A nanobody against 7,8-dihydroneopterin aldolase

The target, 7,8-dihydroneopterin aldolase from a Gemmatimonadota bacterium, possibly one domain of it: MQCEGPDVDRIILPEMPLRARVGVSAEERASEQEIFVDVELGLDLRPAGTSDDFGLTVDYEAVCEAVAAVARSRPFALIEAIAEECARVVLTAFAVEEVRVRVRKPGALRSRGVPYAAVEVLRRRG

The starting nanobody: QVQLQESGGGLVQAGGSLRLSCAASEHNDDIVLLGWFRQAPGKEREFVAAILLVVDFTYYADSVKGRFTISRDNAKRTQYLQMSSLKPEDTAVYYCAAAENANHIKSSRVYKYWGQGTQVTVSS

In silico complex, binder last:
């Protein structure tokens, strides 16, 4: 059985519902919209898992709060910018090897029959 | 090495206010989290407040939320704890702290740098 992708373990925080002012037009940025953010944290989970020591992992709630703070920090033109800033904040604040951030904006392409637009970035410490 | 020094503690009547300050001896780009803890006699050190510097987001223990405010002045390398509506239960030695990661904001174990503490006494 082949192991695909990265050799680092991950903490998965899926589909965080957040409020953000986002969009290319000024009208879109004038009010909050619901977006969904997925965050995956790459770090070695064996120390926490073998010892059952909370101090050797990452407080998931703290990460969620930091990501929510990014979403509220300012209006954004692009969901790419939200994803990038979330990744930068997570890597700055938390001792993890890498972060994957996916941002989904429901209704962004409704006129085209597409239920949402999403972007995903992967950023590594370094 | 960063050294932290608290000031502003003292005796105050219930309902009163105090402002604690904590000065850092030097700038340290690795610090991402500033916090305050307190320890009453016979009790374990407990989390009070923290500020995550990269997003300027603040965290509070439930027991102080709405009464205490953490802030900082980057130019002075100083963090503050404004305490209002003080209660006798707030009596403790207050410690400022700083951490190089925010993996466990409310756990003293994540904080690498600590002040010596300043006594706050709230009389009834």
């Amino acid at each position: 059985m082949q192991c695909e992708g990265p050799d680092v373990d991950r903490i998965i925080l899926p589909e965080m519902p957040l409020r953000a002012r986002v969009g290319v037009s000024a009208e879109e940025r004038a009010s909050e919209q619901e977006i969904f953010v997925d965050v995956e944290l790459g770090l070695d989970l064996r120390p926490a898992g073998t010892s059952d020591d909370f101090g050797l992992t990452v407080d998931y709630e703290a990460v969620c709060e930091a990501v929510a703070a990014v979403a509220r920090s300012r209006p954004f033109a692009l969901i790419e910018a939200i994803a990038e800033e979330c990744a930068r904040v997570v890597l700055t604040a938390f001792a993890v090897e890498e972060v994957r951030v996916r941002v989904r904006k429901p209704g962004a392409l409704r006129s085209r029959g597409v239920p949402y637009a999403a972007v995903e970035v992967l950023r590594r410490r370094g | 090495q960063v050294q932290l020094q608290e000031s502003g503690g003292g005796l105050v009547q219930a309902g009163g206010s105090l402002r604690l300050s904590c000065a850092a001896s030097e700038h340290n780009d690795d610090i991402v989290l500033l916090g305050w803890f307190r320890q009453a006699p016979g009790k374990e050190r407990e989390f009070v407040a923290a500020i995550l510097l990269v997003v300027d987001f603040t965290y509070y223990a439930d027991s102080v939320k709405g009464r205490f405010t953490i802030s900082r002045d980057n130019a002075k390398r100083t963090q503050y704890l404004q305490m209002s509506s003080l209660k006798p239960e707030d009596t403790a030695v207050y410690y400022c702290a700083a951490a190089e990661n925010a993996n466990h904001i409310k756990s003293s174990r994540v904080y690498k740098y600590w002040g010596q503490g300043t006594q706050v006494t709230v009389s009834s």

The site on the target includes a stretch from D53 to D59, a helical face carrying A62, E65, A66 and A69, and a patch from V89 to A95. The nanobody meets it with all three binding loops, CDR1, CDR2 and CDR3. Numbering runs sequentially along each chain and follows no antibody scheme.

Every structure and every verdict on binding here is computed rather than measured. Each mutant is made from the running best, at first the starting nanobody, and compared with it.

What happens with F57G and A102G together? F57 in CDR2 lies against the target's E65 and A69, while A102 in CDR3 touches the target's A93 and F94 and shares a backbone hydrogen bond with A93.

Prediction: The mutant scores about level with the running best and is not kept. G57 has no lasting contact, and G102 retains only the backbone bond. Neither side chain seems essential, although the two swaps could mask each other.

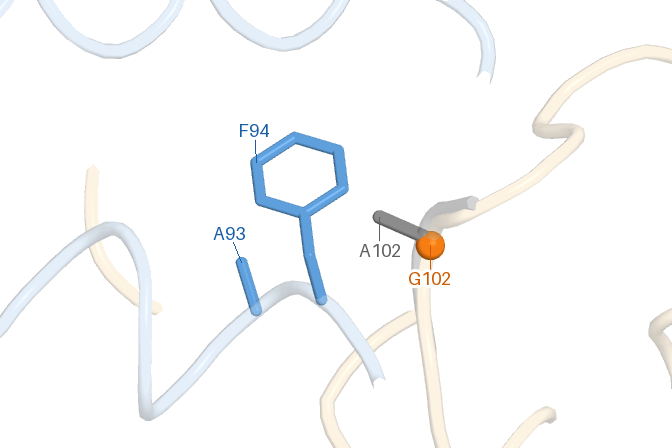
A102G beside the target's A93 and F94, with the old side chain gray, the new one orange and target residues blue. In every panel, a dashed line is a polar contact in that particular model; the discussion ignores those that don't recur across predictions.

How does V32D fare? V32 in CDR1 rests on the target's T92 and A93.

Prediction: It scores below the running best and is dropped. D32 only grazes T92, though the nanobody's Y59 gains contact with the target's A62. A carboxylate is probably a poor substitute for valine on a patch with no positive charge to meet it.

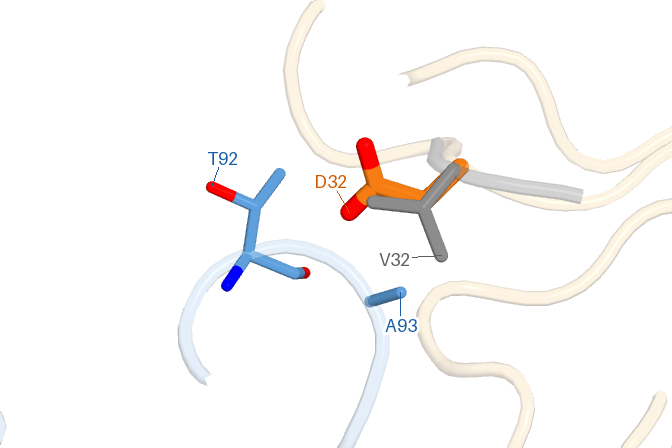
V32D with the target's T92 and A93.

What about F57D with I105R? F57 covers the target's E65 and A69, and I105 in CDR3 touches the target's A62.

Prediction: The score is essentially unchanged, and the running best stays. D57 forms a salt bridge with the target's R72, while R105 forms one with E65 and still touches A62. Such pairs may earn little because charged groups must give up water to form them.

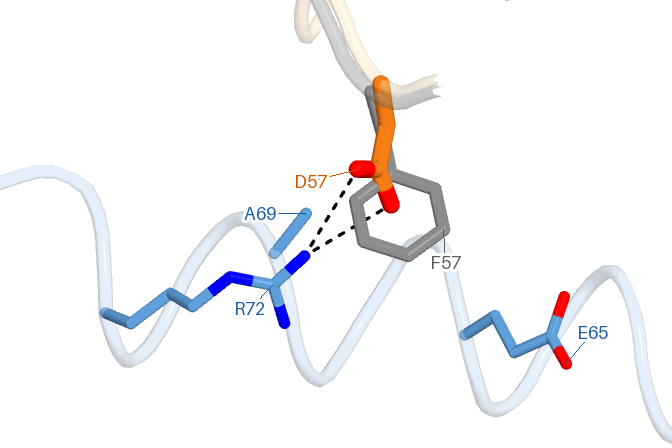
F57D with the target's E65, A69 and R72.

What does H104T do? H104 in CDR3 touches the target's F54, G55, T57 and V58, and hydrogen bonds to the backbone of the first three.

Prediction: This mutant scores above the running best and replaces it. T104 touches only F54 and G55, without those hydrogen bonds. Elsewhere, the nanobody's Y59 gains contact with the target's A62 and a bond to its backbone, while A102 loses side-chain contact with the target's A93. The smaller residue may let the nanobody settle more comfortably, but the contacts alone do not explain the gain.

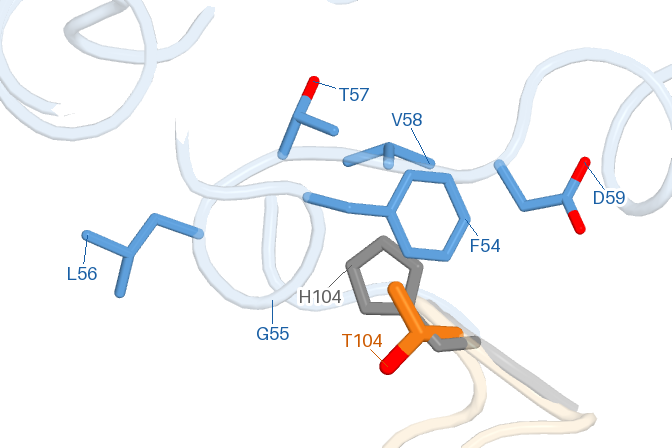
H104T along the target's F54 to D59.

What comes of V55Y plus A102M? V55 in CDR2 sits against the target's A69 and V89. A102 now touches the target's F94 and keeps its backbone bond with A93.

Prediction: The pair scores far below the running best and is discarded. Y55 reaches the target's V70 and S73 and hydrogen bonds to E85, while M102 touches A93 and F94. However, the nanobody's L52 and V54 lose contact with the target's A93 and T92, respectively, and Y59 loses its hydrogen bond. The added bulk may push CDR2 out of place, though neither swap can be singled out.

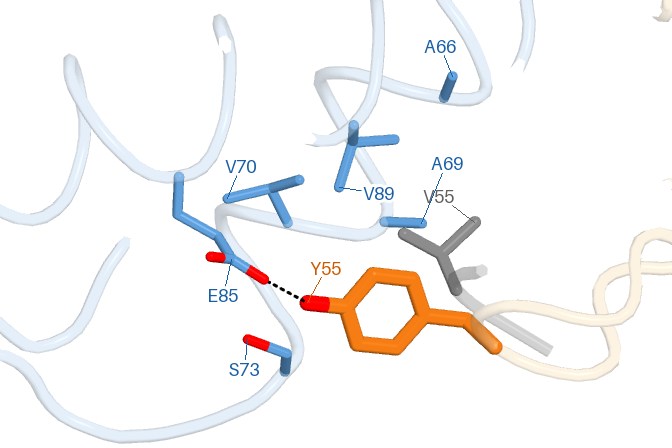
V55Y among the target's A69, V70, S73, E85 and V89.

And A102V alone? The alanine it replaces is the one against the target's F94, bonded through its backbone to A93.

Prediction: The score falls far below the running best, so alanine stays. V102 makes backbone bonds with both A93 and A95 but loses the F94 contact. With glycine tolerated in one mutant and methionine part of a large loss in another, this position appears to have room only for something small.

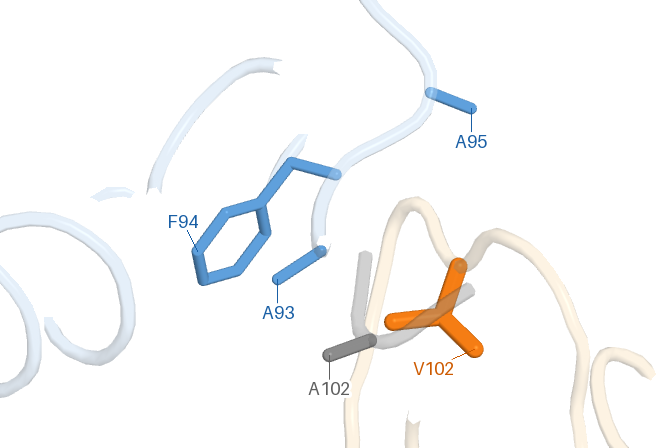
A102V with the target's A93, F94 and A95.

How does I105R behave by itself? I105 still touches the target's A62.

Prediction: It ties, roughly, with the running best and is not carried forward. R105 keeps that contact and forms salt bridges with the target's D59 and E65, while the nanobody's Y59 loses its hold on A62. The gains and losses may cancel.

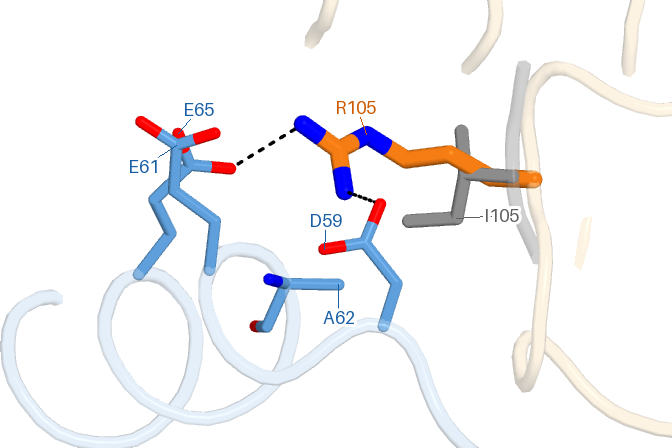
I105R with the target's D59, E61, A62 and E65.

What follows from V32Y with I105T? V32 lies on the target's T92 and A93, and I105 on its A62.

Prediction: Together they score far below the running best, and both are dropped. Y32 touches only T92, and T105 merely brushes the target's D59 and A62. Thinner nonpolar contact at both places is a plausible cause, but the share of each swap is unknown.

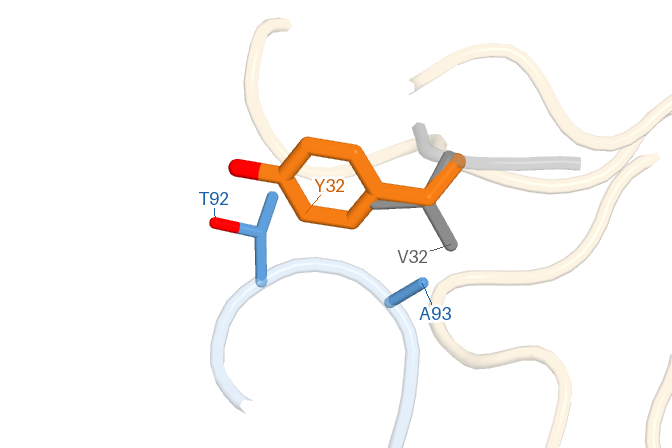
V32Y with the target's T92 and A93.

What is the effect of V55I and T58A? Both are in CDR2, where V55 touches the target's A69 and V89, and T58 makes no consistent contact.

Prediction: Scoring above the running best, this mutant takes its place. I55 meets the target's A66, V70 and V89, while A58 stays out of contact. The nanobody's A102 regains the target's A93, and V32 lets go of T92. One extra carbon may fill the hydrophobic patch more fully, although an indirect effect of T58A cannot be excluded.

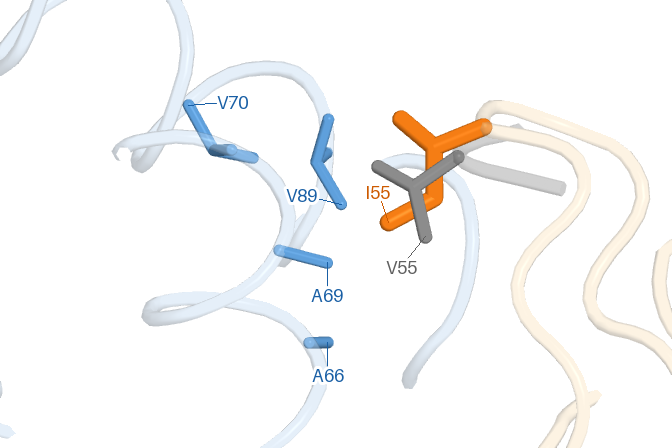
V55I among the target's A66, A69, V70 and V89.

Where does N103L lead? N103 in CDR3 touches the target's V58 and A95, shares a backbone bond with D59, and hydrogen bonds to the backbone of A95.

Prediction: It scores far below the running best and is set aside. L103 keeps the other contacts and adds the target's T57, but the bond to A95 is gone. Leucine is close to asparagine in size and lacks its amide, which suggests that this polar link matters more than extra nonpolar contact.

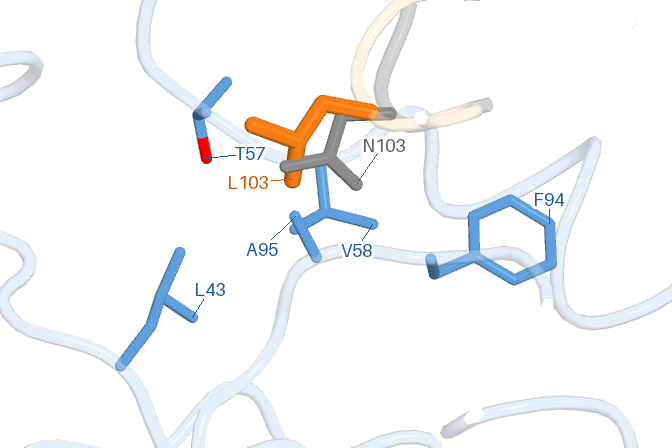
N103L with the target's T57, V58, F94 and A95.

How about N103Y with R109H? N103 links the target's D59 and A95, and R109 in CDR3 forms a salt bridge with the target's D53.

Prediction: The result is far below the running best, and neither swap is kept. Y103 spreads over the target's L56, T57, V58 and A95, without the hydrogen bond to A95. H109 trades the salt bridge for contact with the target's G55 and a bond to its backbone. Losing the asparagine is a likely cause, given N103L, though R109H may contribute.

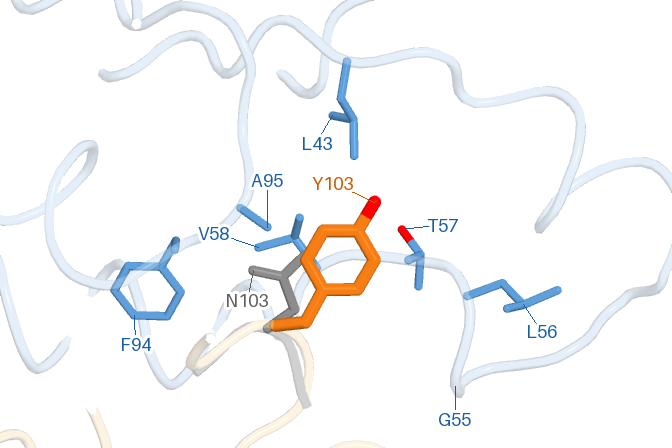
N103Y with the target's L56, T57, V58 and A95.

What does L52Y bring? L52 in CDR2 leans on the target's A93.

Prediction: Leucine stays, as the mutant scores far below the running best. Y52 still touches A93, but the nanobody's Y59 and I105 both lose the target's A62. The larger ring probably crowds the interface and displaces these neighbors.

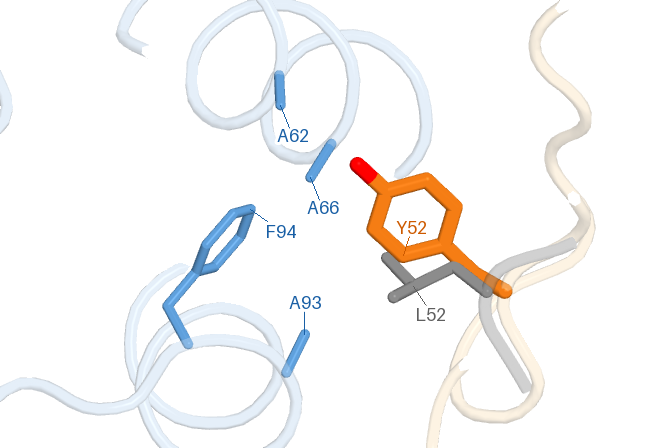
L52Y with the target's A62, A66, A93 and F94.

What if Y59Q accompanies N103Y? Y59 in CDR2 touches the target's A62 and E65 and hydrogen bonds to the backbone of A62. N103 has its bonds to the target's D59 and A95.

Prediction: This combination scores far below the running best and is dropped. The nanobody's placement is too uncertain for new contacts to be read. Removing two side-chain links to the target's backbone at once may leave it poorly anchored.

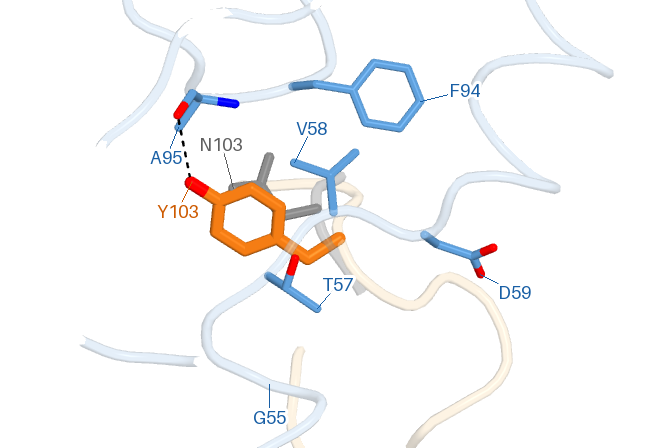
N103Y with the target's T57, V58, D59 and A95.

How does Y59L compare? It removes the ring that lies on the target's A62 and E65, along with the hydrogen bond to A62.

Prediction: It comes in below the running best, so tyrosine remains. L59 makes no persistent contact, and the nanobody's F57 loses the target's A69, although V32 and I55 pick up T92 and A69. Tyrosine's reach and hydroxyl both seem useful here.

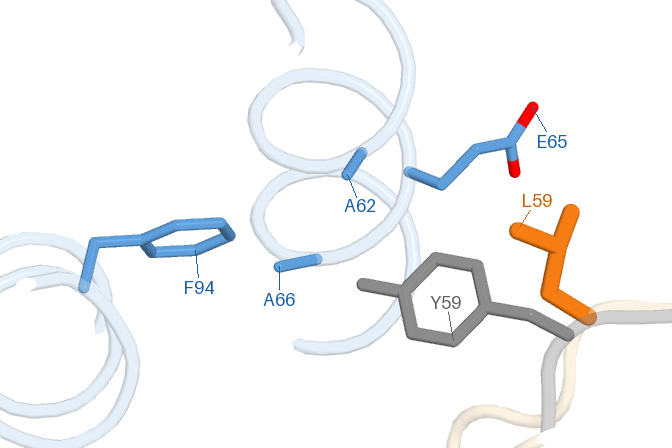
Y59L with the target's A62, E65 and A66.

What do F57A and I105P do together? F57 lies over the target's E65 and A69, and I105 against its A62.

Prediction: They score above the running best and are both carried forward. A57 touches E65 and A66, and P105 keeps A62. The nanobody's I55 adds the target's A69, the backbone of D56 bonds to the target's R72, and T104 loses the target's G55. Alanine may let CDR2 approach the helix while proline stiffens CDR3, but neither swap is tested alone.

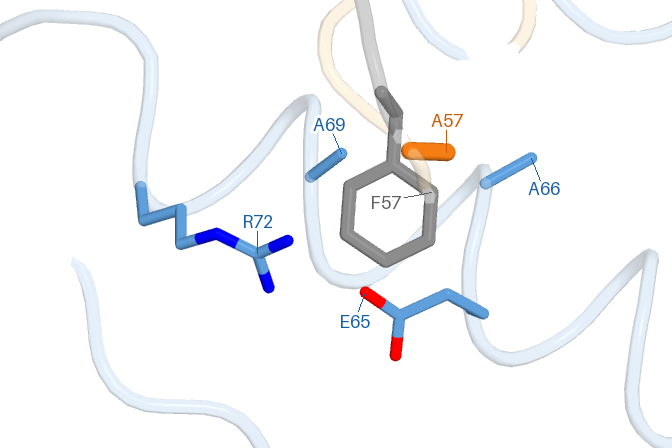
F57A with the target's E65, A66, A69 and R72.

What happens with the charge reversal R109E? R109 pairs with the target's D53.

Prediction: The mutant scores about even with the running best, which is retained. E109 has no regular partner on the target, so the lost salt bridge appears to add little to predicted binding.

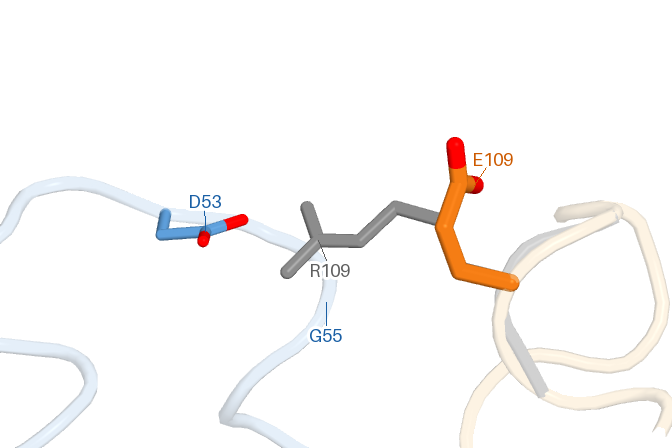
R109E with the target's D53 and G55.

How do I55L and D56T fare? In CDR2, I55 touches the target's A69, V70 and V89, and the backbone of D56 bonds to the target's R72.

Prediction: The score drops below the running best, and the swaps are not kept. L55 touches the same residues, but T56 has no stable contact and the nanobody's A57 loses the target's A66. Either swap could have shifted the loop slightly off the helix.

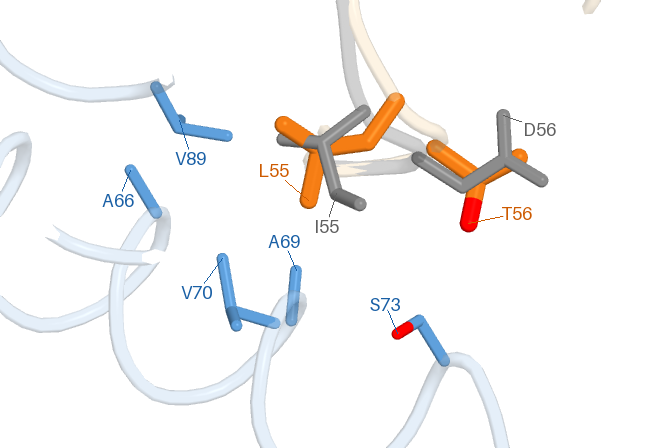
I55L and D56T with the target's A66, A69, V70, S73 and V89.

The best design overall carries V55I, F57A, T58A, H104T and I105P. It scores far above the starting nanobody, and its interface is predicted with confidence.

Its sequence: QVQLQESGGGLVQAGGSLRLSCAASEHNDDIVLLGWFRQAPGKEREFVAAILLVIDAAYYADSVKGRFTISRDNAKRTQYLQMSSLKPEDTAVYYCAAAENANTPKSSRVYKYWGQGTQVTVSS

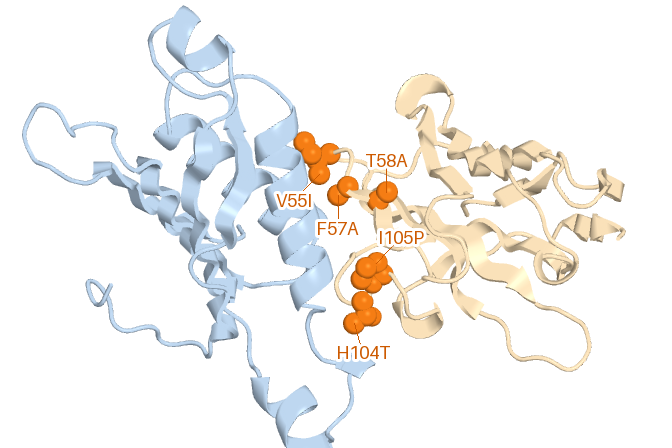
The final complex, with the target pale blue, the nanobody pale orange and side chains that differ from the start as orange spheres.

What does this target want from a binder? The predictions favor compact nonpolar side chains on its hydrophobic surface: the nanobody's V32 and L52 against the target's A93, V54 against V89 and T92, and I55 against A69, V70 and V89. They also favor hydrogen bonds to the target's backbone, with the nanobody's N103 holding D59 and A95, Y59 holding A62, and a small residue, A102, bonding to A93 beside F94. Threonine is preferred to histidine at nanobody position 104, and alanine at 57 with proline at 105 is favored as a pair.

The swaps to avoid, by these predictions, are added bulk at nanobody positions 52 and 102, aspartate at 32, and replacement of N103 or Y59. Tyrosine at 32 or 55 is suspect, though each appears only alongside another swap. Salt bridges from positions 57, 105 and 109 bring no clear gain in predicted binding, which seems to depend more on close fit and well-placed hydrogen bonds.